Side-chain changes at the interface of a nanobody with RecX

The target was RecX from Bacillota, a bacterial regulator of the recombinase RecA. The sequence used, possibly a single domain of the protein, was: MKKNRLASSPMDAALDYLSDRARTVREVEEKLDSLNYGEYEVNQVISRLIELKYLDDEKYAADFITTRLATKPISRKKLWTQLYAHKLSKDVINAALEAVTPETEQENALTVAKKFNAQFASLEEHERKQRVTRRLMGRGFGYDAAKCALETIYNNADDVDFSYADDDDGE

The starting binder was a nanobody (VHH) of 115 residues: QVQLQESGGGLVQAGGSLRLSCAVSGILSSIDFVYWYRQAPGKQRELVAIIANNGSPLYADSAKGRFTISRDNTKNTVYLQMDNLKPEDTAVYYCNANKGFSAYWGQGTQVTVSS

In silico complex, binder last:
């Protein structure tokens, strides 16, 4: 009797997986598949969790963008890649990123540039400008946003190399 | 930073009732989900009940029909009403709050159900 019953239901497994952070629909599906639940059971659990708003990929993408930009601004391009790594559909990602307008992108790039300009204040302006530029590239900002940020702080974007990037995830 | 404090545990006779409280140090309406877990000695922690921001509850099979989870945003508190308690409900009960991509745990409250 005990040996013929699962220790938990697929719903209980899904809810436990959600207990430490938000997950996407596909992430929960893959988790339940890895536990060898049948496709029909998994689909029933997923449908019920969506109905109850325990899973919501549109909300997930919106919250991810808001949280990430509030704590460590990155480019729209880098947000896309990070959202895709969480197994969101391209349509969901692209719709959510409509909130990241070119104007927002420029503001975020300027915020990042100001942070690192202050951090590198001891450096001579030419070297500081190049170091700030590499941080902007490391955050995934494109030429247009990075150029606008440099022009705002230094009055020009001259004599910098946009081809190098410094990753600051560990700083 | 969200901090959680459970209360309301204690010793109760089988068939009795207890109401557990999970006080949230932040704004409860900003919390996406609050979970109640329990852990008996020598056993794995197990889910008991969940309540979403919109008030939608879900229950583990062991809790259905006997336990009720609710939230009071004005008091920043989530409750677990436990009725018809059984000795097998004896455990440390923990609340867990999920806000976006972070989770926070309380210290737990002991519930002991005597036969």
């Amino acid at each position: 009797m005990k040996k013929n019953r699962l220790a938990s239901s697929p719903m209980d497994a899904a809810l436990d997986y959600l207990s430490d952070r938000a997950r996407t629909v596909r992430e929960v599906e893959e988790k339940l598949d890895s536990l060898n639940y049948g496709e029909y059971e998994v689909n029933q659990v997923i449908s019920r969790l969506i109905e109850l708003k325990y899973l919501d990929d549109e909300k997930y993408a919106a919250d991810f963008i808001t949280t990430r930009l509030a704590t460590k601004p990155i480019s729209r391009k880098k947000l896309w890649t990070q959202l895709y790594a969480h197994k969101l559909s391209k349509d969901v990602i692209n719709a959510a990123l409509e909130a990241v307008t070119p104007e927002t992108e420029q503001e975020n790039a300027l915020t990042v540039a100001k942070k690192f300009n202050a951090q590198f204040a001891s450096l001579e302006e030419h070297e500081r400008k190049q170091r700030v530029t590499r941080r902007l590239m490391g955050r995934g900002f494109g030429y247009d946003a990075a150029k606008c940020a440099l022009e705002t702080i230094y009055n020009n974007a001259d004599d910098v190399d946009f081809s190098y990037a410094d990753d600051d995830d560990g700083e | 930073q969200v901090q959680l404090q459970e209360s309301g545990g204690g010793l109760v006779q089988a068939g009795g009732s207890l109401r557990l409280s999970c006080a949230v140090s932040g704004i409860l309406s900003s919390i996406d989900f609050v979970y109640w877990y329990r852990q008996a000695p020598g056993k794995q922690r197990e889910l008991v009940a969940i309540i979403a921001n919109n008030g939608s509850p879900l229950y583990a099979d062991s809790a259905k029909g006997r336990f009720t989870i609710s939230r009071d945003n004005t008091k920043n508190t989530v409750y677990l009403q436990m009725d018809n308690l059984k000795p097998e409900d004896t455990a440390v009960y923990y609340c867990n709050a999920n806000k976006g991509f972070s989770a926070y745990w309380g210290q737990g409250t002991q519930v002991t159900v005597s036969s």

Residues are numbered sequentially along each chain, without an antibody numbering scheme. The site on RecX comprised helical residues, including Met11, Asp12, Leu15, Asp16, Leu18, Ser19, Leu52, Lys59, Tyr60, Asp63, Phe64 and Thr67, together with loop residues such as Asp20, Arg21, Ala22 and Tyr54. All structures and outcomes described here were predicted by computer, and none was measured in the laboratory. Each mutant was built from and compared with the best design so far, called the template. Changed residues always belong to the nanobody.

1. Leu58Ser made predicted binding much weaker. In CDR2, Leu58 had rested against Leu15, Leu52 and Tyr54 of the target, whereas the mutant could not be placed reliably. A small, polar serine presumably left this hydrophobic patch poorly covered.

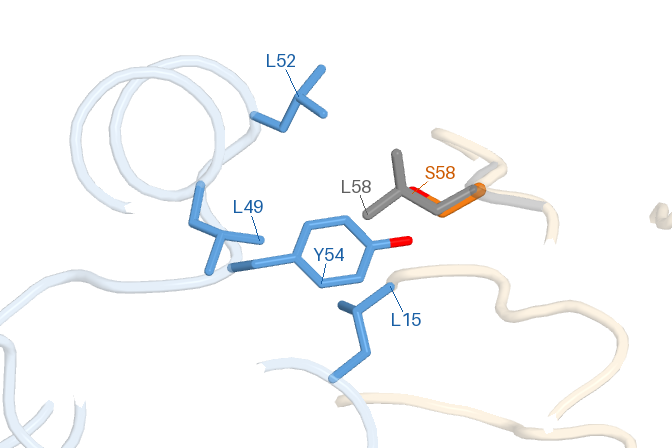
Leu58Ser laid onto the template's pose, with the old side chain in gray, the new one in orange and target Leu15, Leu49, Leu52 and Tyr54 in blue. Here and below, any dashes link polar atoms that lie close in one sampled model; the text counts only contacts that most of the models share.

2. With Phe33Val+Ser56Thr, the modelled interaction became far weaker. Both original residues had met target Tyr54, Phe33 of CDR1 by packing and Ser56 of CDR2 through a backbone hydrogen bond. No dependable complex emerged; losing the aromatic ring was a plausible cause, but the changes were not separated.

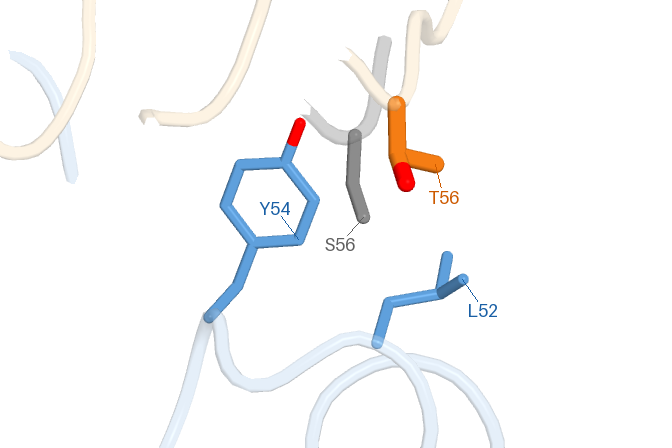
Ser56Thr beside target Leu52 and Tyr54.

3. Gly100Gln+Phe101Leu, both in CDR3, reduced predicted binding. Gly100 had formed a backbone-to-backbone hydrogen bond with target Ala22, which Gln100 lost while only grazing Asp63, Thr66 and Thr67. Phe101 had lain against Ala22, Tyr60, Asp63 and Phe64, of which leucine retained just Tyr60 and Phe64. Either loss could have loosened the loop.

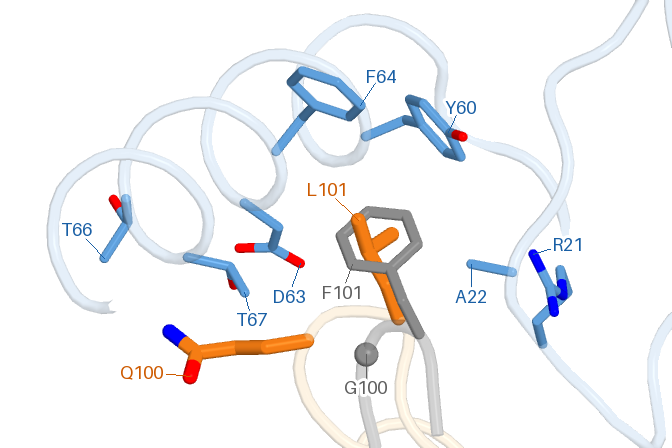
Gly100Gln and Phe101Leu among target Ala22, Tyr60, Asp63, Phe64 and Thr67.

4. Asn98Gln strengthened the modelled interaction. This CDR3 residue gave up a hydrogen bond to the backbone of target Leu18, kept its contact with Arg21 and now also lay against Ser19. The extra methylene probably let the amide side chain fit this surface better. The mutant became the template.

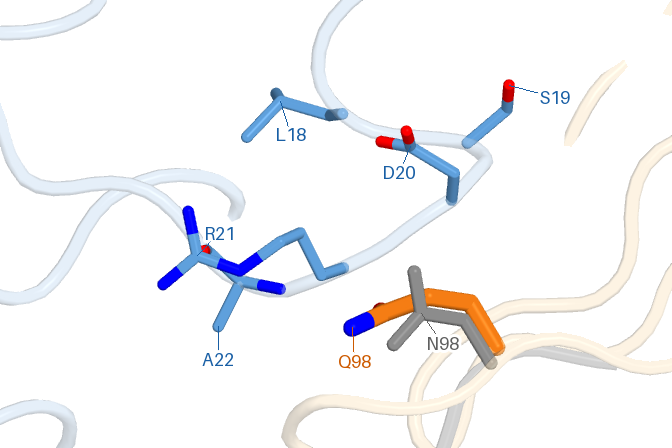
Asn98Gln against target residues Leu18 to Ala22.

5. For Asp32Tyr+Phe101Leu, predicted binding was greatly reduced. Asp32 of CDR1 had formed a salt bridge with target Lys59, which neutral tyrosine could not replace, and the contacts of Phe101 had by now extended to Thr67. The mutant gave no trustworthy structure, and either change might have been responsible.

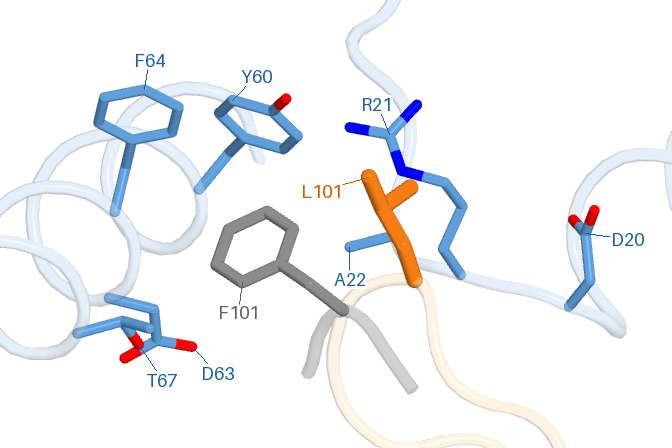
Phe101Leu laid onto the template's pose, near target Ala22, Tyr60, Asp63, Phe64 and Thr67.

6. Pro57Val+Phe101Val was expected to reduce affinity sharply, and its position on the target was uncertain. Pro57 had only brushed target Tyr54, although proline may have stiffened CDR2. Valine at 101 was probably too short to span the surface that the phenyl ring had covered.

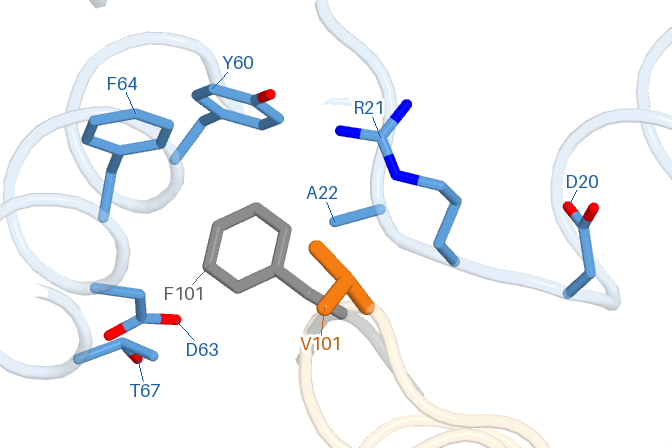
Phe101Val laid onto the template's pose, facing target Ala22, Tyr60, Asp63, Phe64 and Thr67.

7. Leu58Tyr+Asn96Arg improved predicted binding. Tyr58 kept the contact with target Leu15, exchanged Leu52 and Tyr54 for Met11, and hydrogen-bonded to Asp12. In CDR3, Asn96 had scarcely reached Ser19, whereas the longer arginine hydrogen-bonded to it and also lay against acidic Asp20. These gains apparently outweighed the loss of binder Tyr35's hydrogen bonds to the Leu18 and Ser19 backbone and of binder Ala52's contact with Tyr54. Both changes were carried forward, their individual shares unknown.

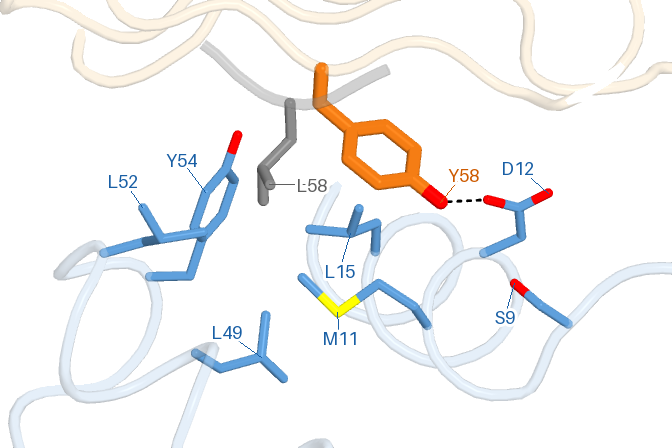
Leu58Tyr near target Met11, Asp12, Leu15, Leu52 and Tyr54.

8. Predicted binding was weaker with Arg96Asp+Ala103Ser. Ser103 preserved the alanine's contact with target Asp20 and added a backbone-to-backbone hydrogen bond to it. Asp96, however, lost the arginine's hydrogen bond and packing, hardly reaching Ser19. A short, negative side chain near Asp20 was the likelier liability, though it was not tested alone.

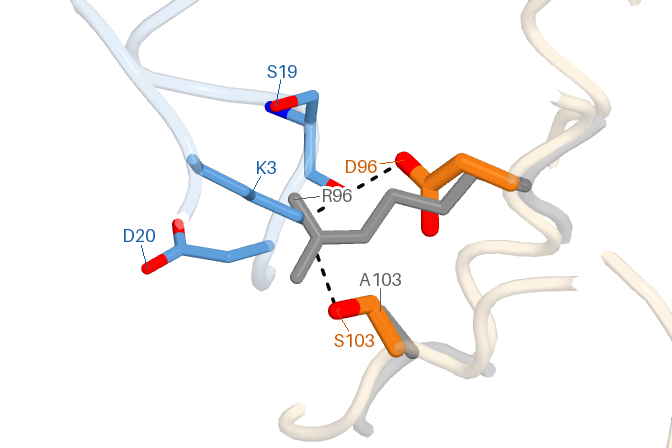
Arg96Asp and Ala103Ser with target Lys3, Ser19 and Asp20.

9. Phe33His+Ile50Phe weakened the modelled interaction severely, leaving no credible binding arrangement. Both original residues had pressed on target Tyr54, and Ile50 of CDR2 also on Leu15. The more polar histidine may have suited this patch poorly, or the bulky phenylalanine may have crowded it.

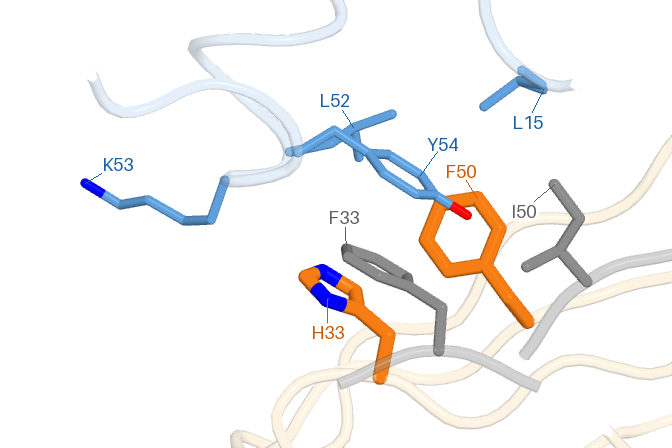
Phe33His and Ile50Phe around target Leu15, Leu52, Lys53 and Tyr54.

10. After Tyr35Ala+Phe101Ala, predicted binding was much weaker. Tyr35 of CDR1 had hydrogen-bonded to the backbone of target Leu15 and rested on Ser19, while Phe101 had covered the surface around Tyr60 and Phe64. Cutting both rings back to methyl groups presumably removed too much packing, and no reliable complex was obtained.

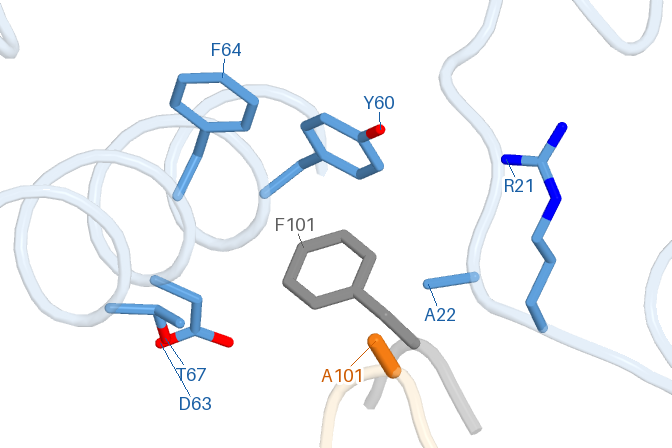
Phe101Ala opposite target Ala22, Tyr60, Asp63, Phe64 and Thr67.

11. Ile50Val+Gly100Lys was expected to enhance affinity. Lys100 kept the backbone hydrogen bond with target Ala22 and added packing against Asp63, whose negative charge may have suited it. The smaller Val50 retained Tyr54 but released Leu15, against which binder Tyr35 now packed instead of hydrogen-bonding. Binder Ala52 and Ser56 also regained contact with Tyr54. Neither change could be credited alone, and both entered the template.

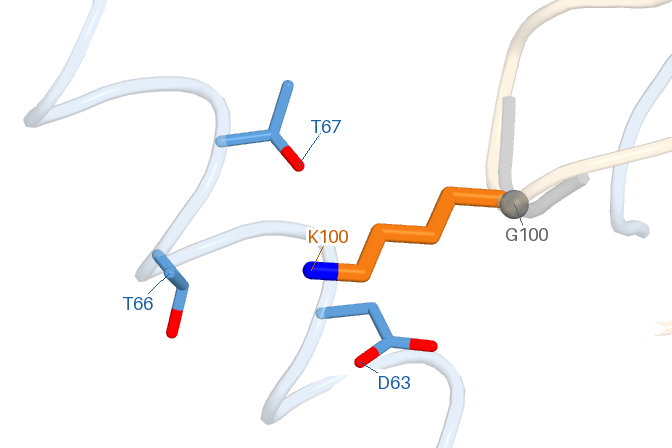
Gly100Lys beside target Asp63, Thr66 and Thr67.

12. Tyr58Phe left predicted binding essentially unchanged, and tyrosine was retained. In this template Tyr58 lay against target Met11, Leu15 and Tyr54. Phenylalanine kept all three, losing the hydrogen bond to Asp12 and gaining a backbone one to Tyr54. Hydrophobic coverage therefore seemed to matter more than the hydroxyl.

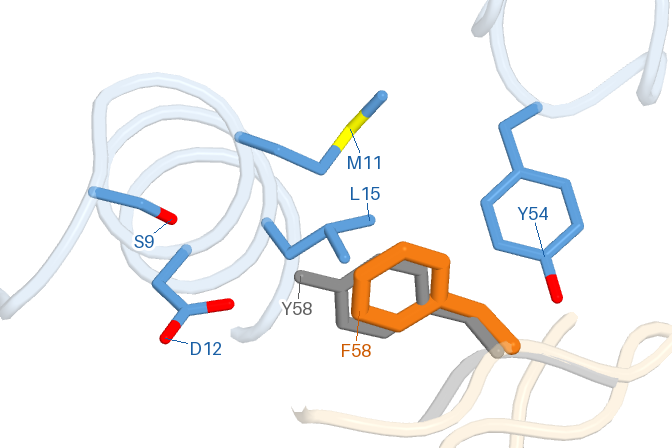
Tyr58Phe with target Met11, Asp12, Leu15 and Tyr54.

13. The modelled interaction became far weaker with Tyr35Met. Tyrosine had lain on target Leu15 and Ser19; methionine met Leu15 and Tyr54 instead, and the nanobody shifted. Despite some new contacts, binder Asp32 lost its salt bridge with Lys59, and framework Tyr37 traded its hydrogen bonds with Asp16 and Ser19 for one with Asp12. The rigid ring had probably helped to hold the binder in register.

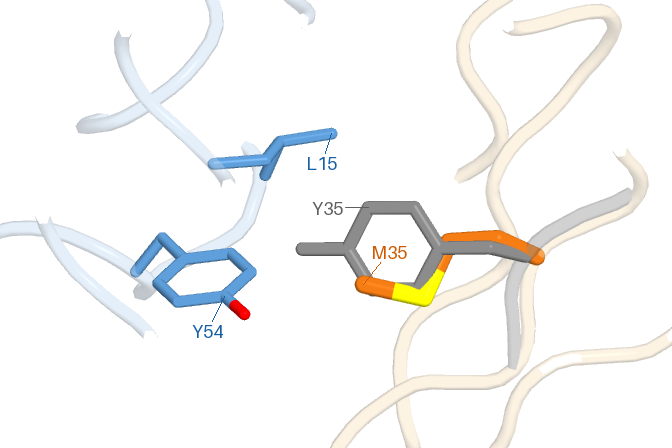
Tyr35Met near target Leu15 and Tyr54, with the template laid onto the mutant's pose.

14. Lys100Arg made no appreciable difference to predicted binding, so lysine stayed. Arginine preserved the backbone hydrogen bond with target Ala22 and the packing on Asp63, and added a salt bridge to Asp63. That extra interaction brought no evident benefit, suggesting that either long, basic side chain sufficed.

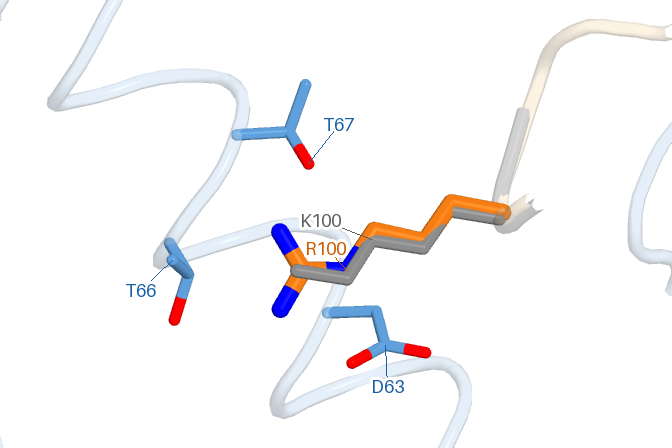
Lys100Arg beside target Asp63, Thr66 and Thr67.

15. With Tyr35Phe+Phe101Ile, predicted binding was reduced. Phe35 packed on target Leu15 and Ser19 as tyrosine had, but Ile101 left all of the phenylalanine's partners and met only Arg21. New hydrogen bonds from binder residues 58 and 98 did not compensate. The contacts pointed to position 101, without isolating it.

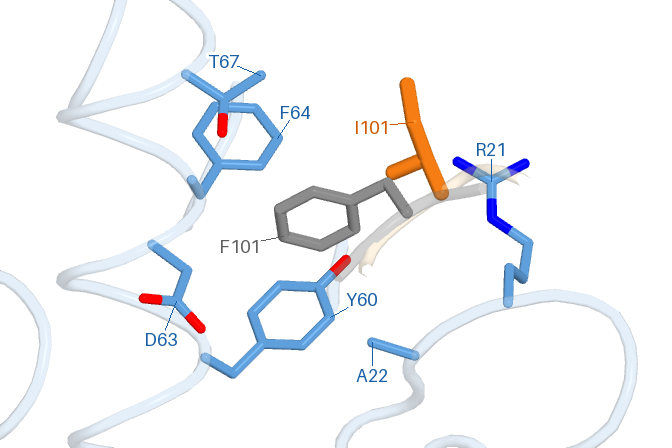
Phe101Ile with target Arg21, Ala22, Tyr60, Asp63, Phe64 and Thr67.

16. Gln98Tyr was expected to reduce affinity substantially. Glutamine had rested on target Ser19 and Arg21, whereas tyrosine packed on Asp20, Arg21 and Ala22 and hydrogen-bonded to the Ala22 backbone. Binder Arg96 moved its hydrogen bond to the backbone of Ser19. The contacts did not explain so large a decline, although the ring may have been too bulky here.

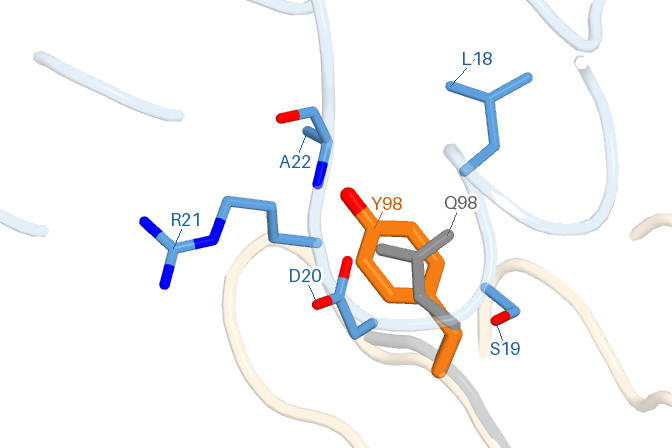
Gln98Tyr against target residues Leu18 to Ala22.

17. Arg96Tyr+Phe101Ser made predicted binding far weaker, and the complex could not be modelled with confidence. The pair removed the arginine that had engaged target Ser19 and Asp20, and put a small polar group in place of the ring facing Tyr60 and Phe64. Both losses may have contributed.

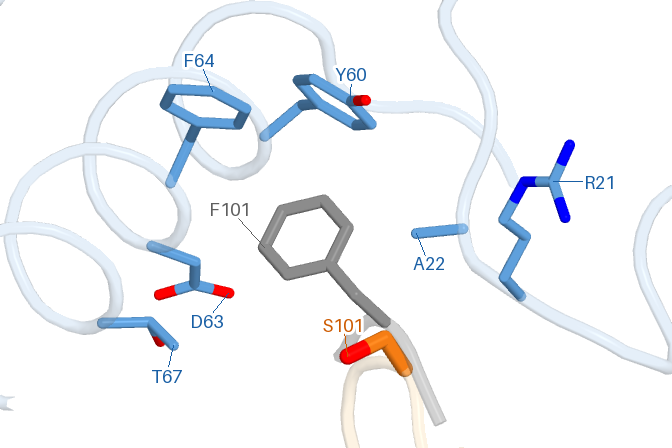
Phe101Ser opposite target Ala22, Tyr60, Asp63, Phe64 and Thr67.

The best design overall was mutant 11, which differed from the start by Ile50Val+Leu58Tyr+Asn96Arg+Asn98Gln+Gly100Lys. Its interface was modelled with confidence, and its predicted binding was much stronger than that of the starting nanobody. Its sequence was: QVQLQESGGGLVQAGGSLRLSCAVSGILSSIDFVYWYRQAPGKQRELVAVIANNGSPYYADSAKGRFTISRDNTKNTVYLQMDNLKPEDTAVYYCRAQKKFSAYWGQGTQVTVSS

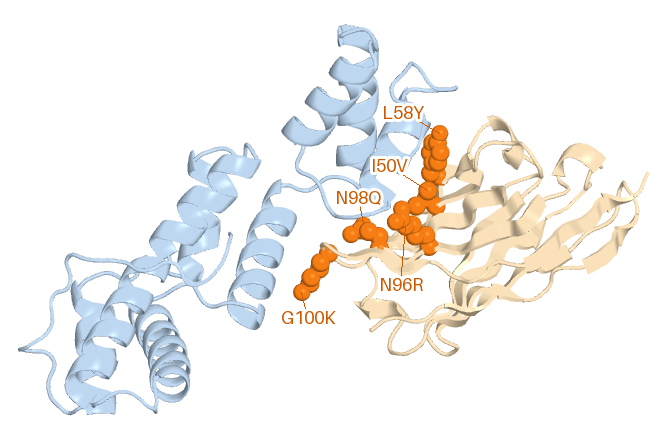
The final complex, with RecX in pale blue, the nanobody in pale orange and the side chains that differ from the start as orange spheres.

Taken together, the predictions favored a binder that covered two hydrophobic patches on RecX. The first, around target Met11, Leu15 and Tyr54, was best met by tyrosine or phenylalanine at binder position 58, supported by Phe33, Val50 and the ring of Tyr35. The second, around target Tyr60 and Phe64, appeared to need Phe101: every mutant that replaced it had weaker predicted binding, although each carried a second change.

On the polar parts of the site, the predictions favored long side chains: glutamine at 98 against target Ser19 and Arg21, arginine at 96 beside Ser19 and Asp20, and lysine or arginine at 100 beside Asp63, with the backbone bond to Ala22 intact. The two basic residues were first introduced alongside other changes, so their own contributions remained inferred. The best design also kept the links from binder Asp32 to Lys59 and from binder Tyr37 to Asp16 and Ser19. The clearest things to avoid were serine at 58, methionine at 35 and tyrosine at 98, and probably also an acidic residue at 96 or a smaller one at 101. An added hydrogen bond or salt bridge did not by itself ensure stronger predicted binding.